A protein surface made largely of loops poses a particular chemical problem: its exposed backbone needs hydrogen-bond partners, while the prolines, methionines and aromatic rings beside it need nonpolar cover. Such a site, on a methyl-accepting chemotaxis protein from the Pseudomonas syringae group, was the target of an 85-residue minibinder.

Target sequence: MQASVNELTELGQGMCFDVRGQRLADLSLNLIEIIDRNLYELTCDVRWWATDASLVDVLTTPTAQNRAHSSERLGVILDSYTVYLDIWVADMNGLVIASGRPDTFGNVIGANVTDAPWFKQAVRHSSGDQYFAGEVAVEPLLNGSQTCAFSAAVRRDAGKHLPVIGVIGIFFDWKNQSDSVIQGVRLSDEERARTRVMMVDADHKVIASSDAQSPLGQSIDVQINAGQATGYSTLPNNNIQGYSMTPGFETYPGMGWLGVIEQRLP

Starting binder: MVELYRFSAKDDKGNKYRVRLRITKKDGKVKYGMTVRKLKDDGKWSFPLFFDGEYDESLTPQEVAKKVLREKMGLKNFEIEESPI

Modelled complex:
Amino acid sequence: MQASVNELTELGQGMCFDVRGQRLADLSLNLIEIIDRNLYELTCDVRWWATDASLVDVLTTPTAQNRAHSSERLGVILDSYTVYLDIWVADMNGLVIASGRPDTFGNVIGANVTDAPWFKQAVRHSSGDQYFAGEVAVEPLLNGSQTCAFSAAVRRDAGKHLPVIGVIGIFFDWKNQSDSVIQGVRLSDEERARTRVMMVDADHKVIASSDAQSPLGQSIDVQINAGQATGYSTLPNNNIQGYSMTPGFETYPGMGWLGVIEQRLP
Amino acid sequence: MVELYRFSAKDDKGNKYRVRLRITKKDGKVKYGMTVRKLKDDGKWSFPLFFDGEYDESLTPQEVAKKVLREKMGLKNFEIEESPI
């Protein structure tokens, strides 16, 4: 009698664990997919705006009038693209000569970006079809905002194969966008109190979290099931982890980031 | 529906590369997006290089990856093999 009751209890707990685990895995997939849909659009925007006549003109003839006009143009673009913190235009010396929010980020114009990966990579691109996508980082020149930079070369006469004359960088508003996606995960209030929702990079370091105790760059032990892009597993103290590797979106394969959700079972 | 592939490659100078390839079928064409990371001397992977474009549907994913490495990165002699997740 008691052995049969114990077996039924264990089966019921196992079924609840699998149902909840699968749900967390599914939620983690939705979480990371939403980000990559936005970043795909950024790959398109950065290459499109790299051909903008005002940016080509200011990099060809950097008069005070052209610098002011290009900065104004970038500001108008940002009024319609609220998911971007700023847009910078750097010349071949790595000097930022125009930006979209010079009143908000007053130290950007005149900054030297020769050592920034988004600048260094883009100046070496061989075609206007190429772009750079960066990891999540804190940008001091954007008041310490968390951002990921996407860049493309600006080329003479906007010619896809003509010489590089500078670089456009677009700075995605990572903190606000990732927080919005995390807060949009469909959890009840009771569940939220016992759930941690995270995004991690390919090295399993935190890039976004619902929990302030999981700061940017913290290493997370993600229990990857061999050969599975999406899965779930048991954690200590009646916890469960669901994860999903980004599938990318359209022609954007992603950076290998993961959605990770950890929940204490009731 | 999602076709995501991983490859490893090694050129004739011993450089190692990690490739991620996403293939999307749209409007009768096969479109691709590909990252290539190089293993640096310190044992860490580089920032990815990104390539995208369209190819004939008759190309396998490995054939796409080879063609991009040859045409976009200028690799002439290299070995490539599929890697599981």

All complexes were modeled, so both contacts and binding outcomes are predictions rather than measurements. Each design was made by editing the best binder so far, called the template.

The edits T24->I and G33->Y left a much weaker predicted binder. In the template, T24 on strand 2 grazed target E250, and G33 on strand 3 grazed target T251 and P253. The variant could not be placed reliably on the target. A tyrosine ring may have crowded the target loop where glycine had taken up no room, although the isoleucine could also have contributed.

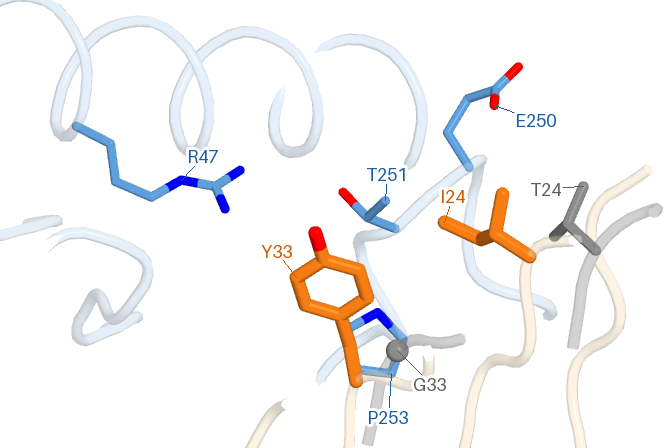
G33->Y and T24->I near target E250, T251 and P253, with old side chains gray, new ones orange and target residues blue. These views use one predicted model apiece and draw its polar contacts as dashes; a bond that most other predictions lack is treated as absent in the text.

Under G33->Q and P48->I, predicted affinity moved sharply downward. Binder P48, in a loop, had rested against target M255, and the variant had no dependable binding mode. Added bulk at position 33 and the loss of proline's backbone restraint were both plausible causes.

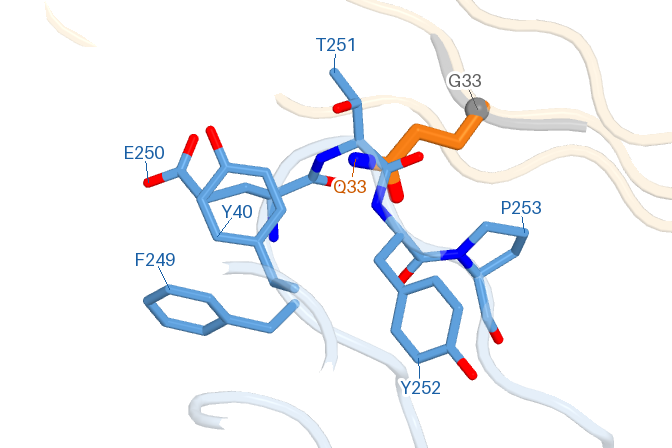
G33->Q overlaid on the template's pose, beside target T251, Y252 and P253.

In silico, the affinity of the R22->E, P48->I variant declined steeply relative to the template. From strand 2, R22 had hydrogen-bonded to the backbone of target P247 and E250 and lain along G248, F249 and P253. Glutamate cannot donate hydrogen bonds as arginine does, which may explain why no convincing complex formed, but the proline was lost as well.

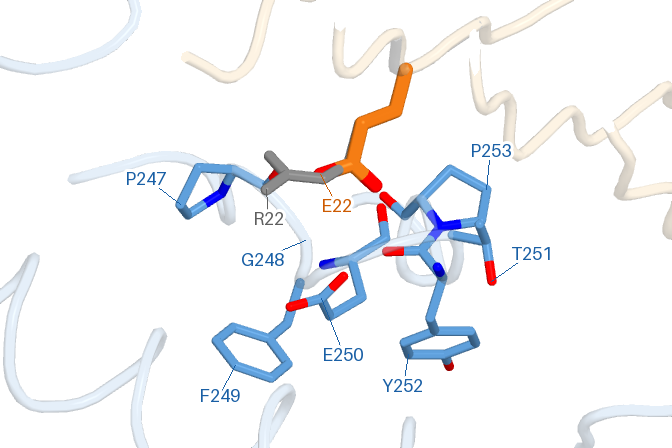
R22->E overlaid on the template's pose, along target residues P247 to P253.

L4->F and I85->Y presumably made the binder far inferior to the template. L4 on strand 1 had only brushed target T246, and the terminal I85 had only brushed target M245. Such light contacts did not explain why the aromatic variant lacked a reliable placement.

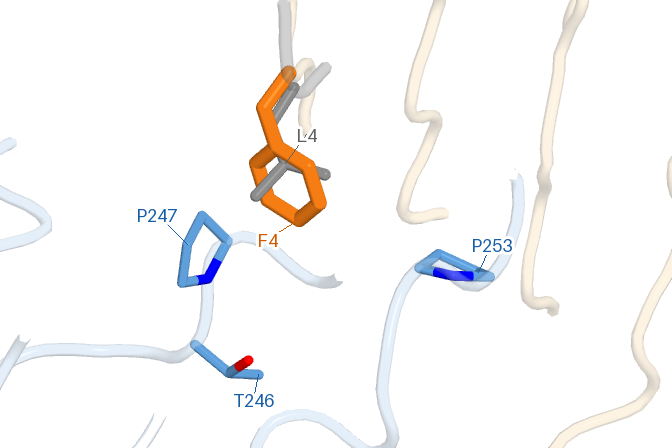
L4->F near target T246, P247 and P253.

The F50->W, F51->S variant was predicted to be a much weaker binder than the template, and its orientation was uncertain. On strand 4, F50 had sat among target Y131, A133, Y252, P253 and M255, while F51 met target Q130. Tryptophan may have been too large for that space, or serine may have supported the strand poorly.

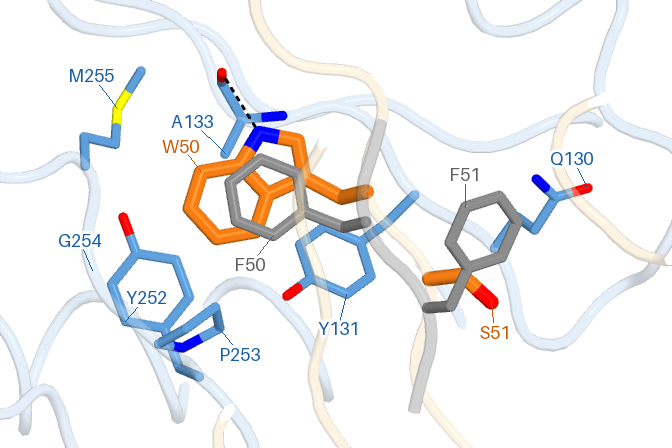
F50->W and F51->S with target Q130, Y131, Y252 and M255.

Under D52->Q and I85->M, expected affinity fell a long way, and no trustworthy complex emerged. D52 on strand 4 had formed a salt bridge with target R47 and touched target T251. A neutral amide would forfeit that charge pairing, but its effect could not be separated from that of the new terminal methionine.

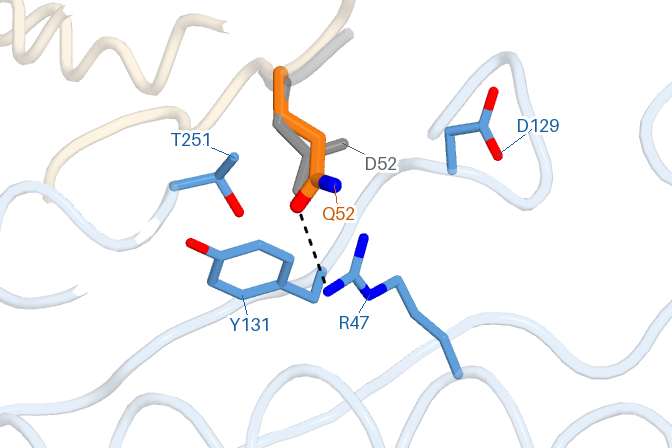
D52->Q beside target R47 and T251.

In silico, the affinity of the R6->Q, G33->A variant improved over the template. A33 packed against target T251 and P253, which glycine had scarcely reached, while Q6 on strand 1 gave up a marginal contact with target M245. Elsewhere, binder R20 gained contact with M245, R22 left target P253, and D52 lost its salt bridge, which was therefore apparently dispensable. A methyl group probably filled a gap too small for tyrosine or glutamine, although neither edit was tested alone. This design became the template.

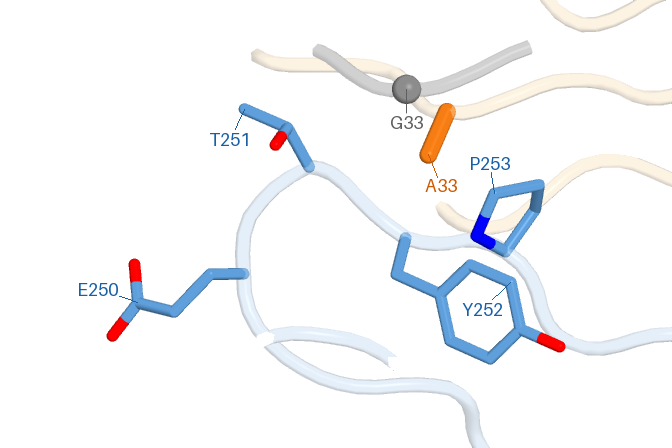
G33->A with target T251, Y252 and P253.

R22->K and F47->W presumably made the binder inferior to the new template. R22 had hydrogen-bonded to the backbone of target P247 and covered G248 and F249. Lysine bonded instead to the backbone of target E250 and touched P247 and G248, but not F249. In the binder's loop, W47 kept phenylalanine's target partners, P117, F132, G134 and E135, so the larger ring reached nothing new. Binder R37 also lost a hydrogen bond to the backbone of target M255.

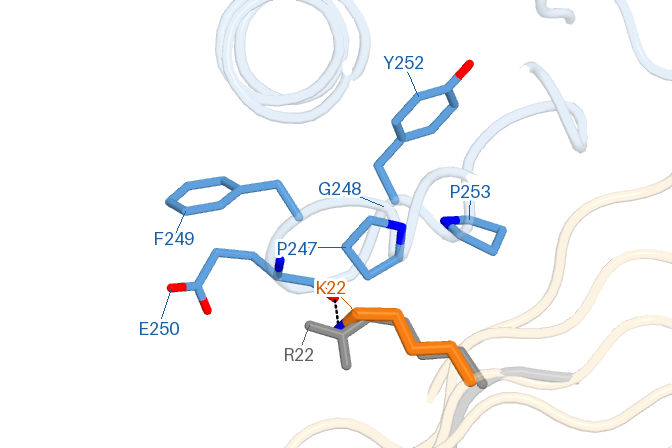
R22->K with target P247, G248, F249 and E250.

The D52->E variant was a far weaker binder than the template in the model, with no credible placement. Aspartate had packed against target T251. Because this single edit kept the charge and added just one methylene group, the position appeared sensitive to side-chain length.

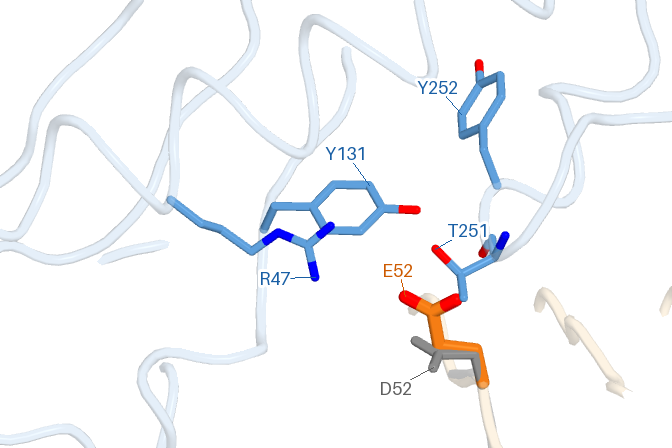
D52->E overlaid on the template's pose, near target R47, Y131 and T251.

Under F50->M, computed affinity moved upward. Methionine retained target Y131 and P253 but released A133, Y252 and M255. Meanwhile, binder R20 gained a hydrogen bond to the backbone of target G256, and binder I85 reached target A229. A slimmer, flexible side chain may have let the sheet settle more favorably than an aromatic ring allowed. The edit was carried forward.

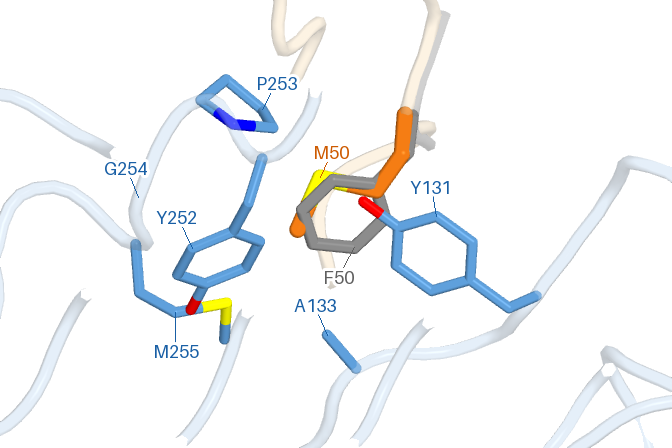
F50->M among target Y131, A133, Y252, P253 and M255.

In silico, the affinity of the R20->H, A33->V variant dropped far below the template's, and its binding mode was unresolved. R20 on strand 2 had contacted target M245 and G256, bonding to the latter's backbone, and A33 had fitted against target T251 and P253. Histidine's shorter reach or valine's branched bulk could have been responsible.

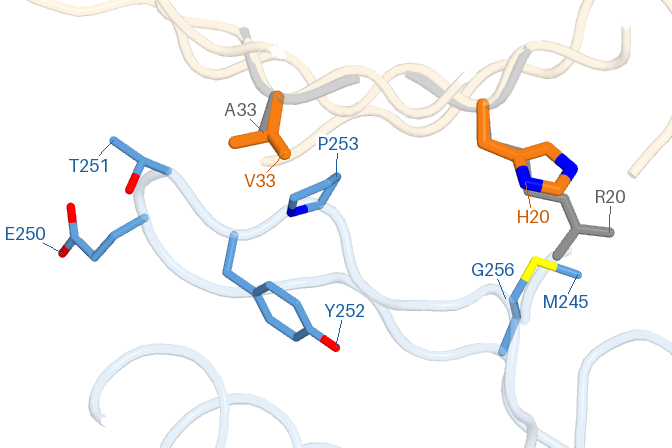
A33->V and R20->H overlaid on the template's pose, with target M245, T251, P253 and G256.

R20->H together with T35->A presumably made the binder superior to the template. H20 kept target M245 and exchanged G256 for P253, both packing against that proline and hydrogen-bonding to its backbone. A35 on strand 3 preserved threonine's contact with P253, and binder F47 gained contact with target G134. The credit could not be divided, but the tolerance of histidine here cast suspicion on valine in the preceding design. Both edits entered the template.

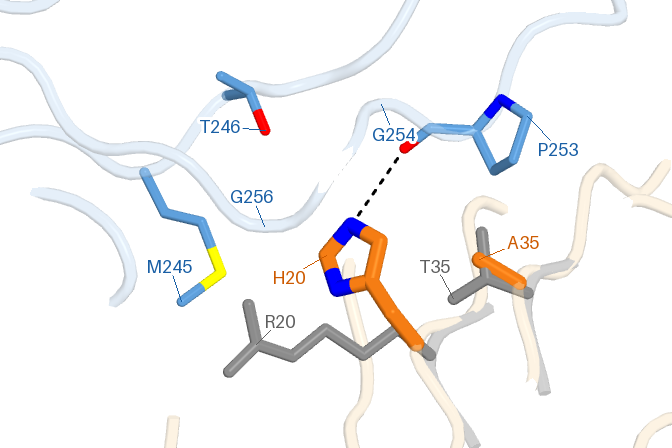
R20->H and T35->A near target M245, P253 and G256.

The P48->G, I85->F variant was a weaker predicted binder than the template. F85 added target I224 and Q228 to isoleucine's partners, A229 and M245. G48, however, lost hold of target M255, although binder M50 now touched it. Glycine may have loosened the binder's loop at a cost that the wider terminal contact could not repay.

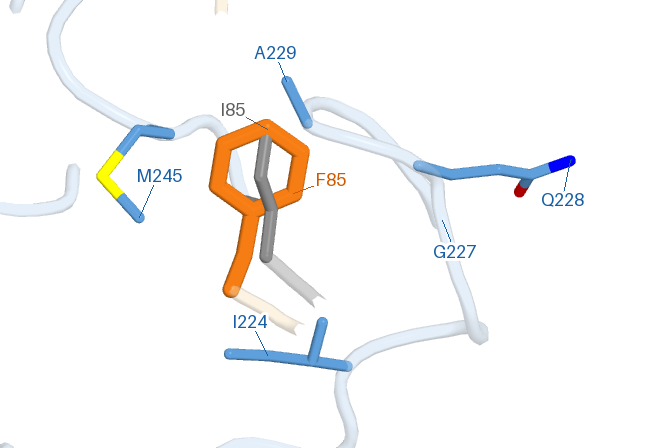
I85->F with target I224, Q228, A229 and M245.

Under H20->F and M34->L, predicted affinity hardly moved. F20 kept target M245 but lost both the packing and the hydrogen bond at target P253, while position 34 on strand 3 merely skimmed P253 before and after. Histidine's hydrogen bond thus seemed inessential, unless leucine compensated for it. The template was retained.

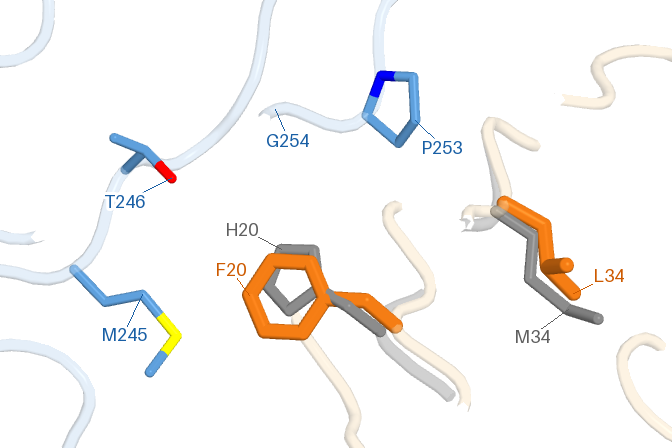
H20->F and M34->L beside target M245 and P253.

The best design overall carried R6->Q, R20->H, G33->A, T35->A and F50->M. Its interface was modeled with confidence, and it was predicted to bind far better than the starting binder.

Final sequence: MVELYQFSAKDDKGNKYRVHLRITKKDGKVKYAMAVRKLKDDGKWSFPLMFDGEYDESLTPQEVAKKVLREKMGLKNFEIEESPI

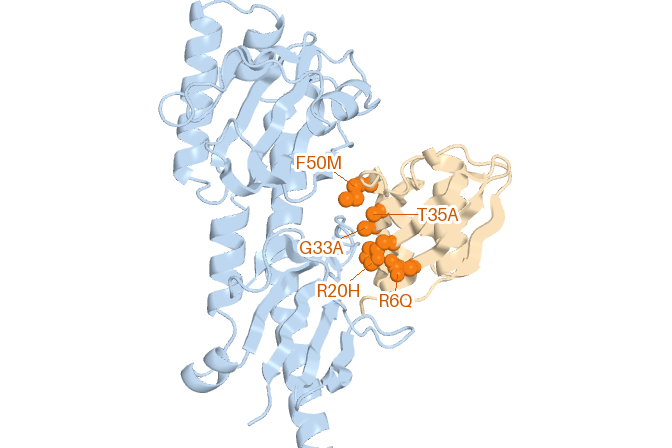
The final complex, with the target pale blue, the binder pale orange and side chains that differ from the start as orange spheres.

For this target, the predictions favored a binder that surrounded target P253 with modest side chains: alanines at 33 and 35, flexible methionine at 50, and histidine at 20, where phenylalanine also appeared tolerable. Around this center, binder R22 supplied hydrogen bonds to the target's loop backbone, and binder R18 and R37 paired with target D203 and E135, respectively. Nonpolar cover came from binder F47 on target P117 and F132, P48 on target M255, L4 on target P247, and I85 on target A229 and M245.

The clearest thing to avoid was lengthening binder D52 to glutamate. On the less certain evidence of paired edits, the predictions also disfavored side chains larger than alanine at 33, replacement of R22 or P48, tryptophan at 47 or 50, and aromatic rings at 4 or 85.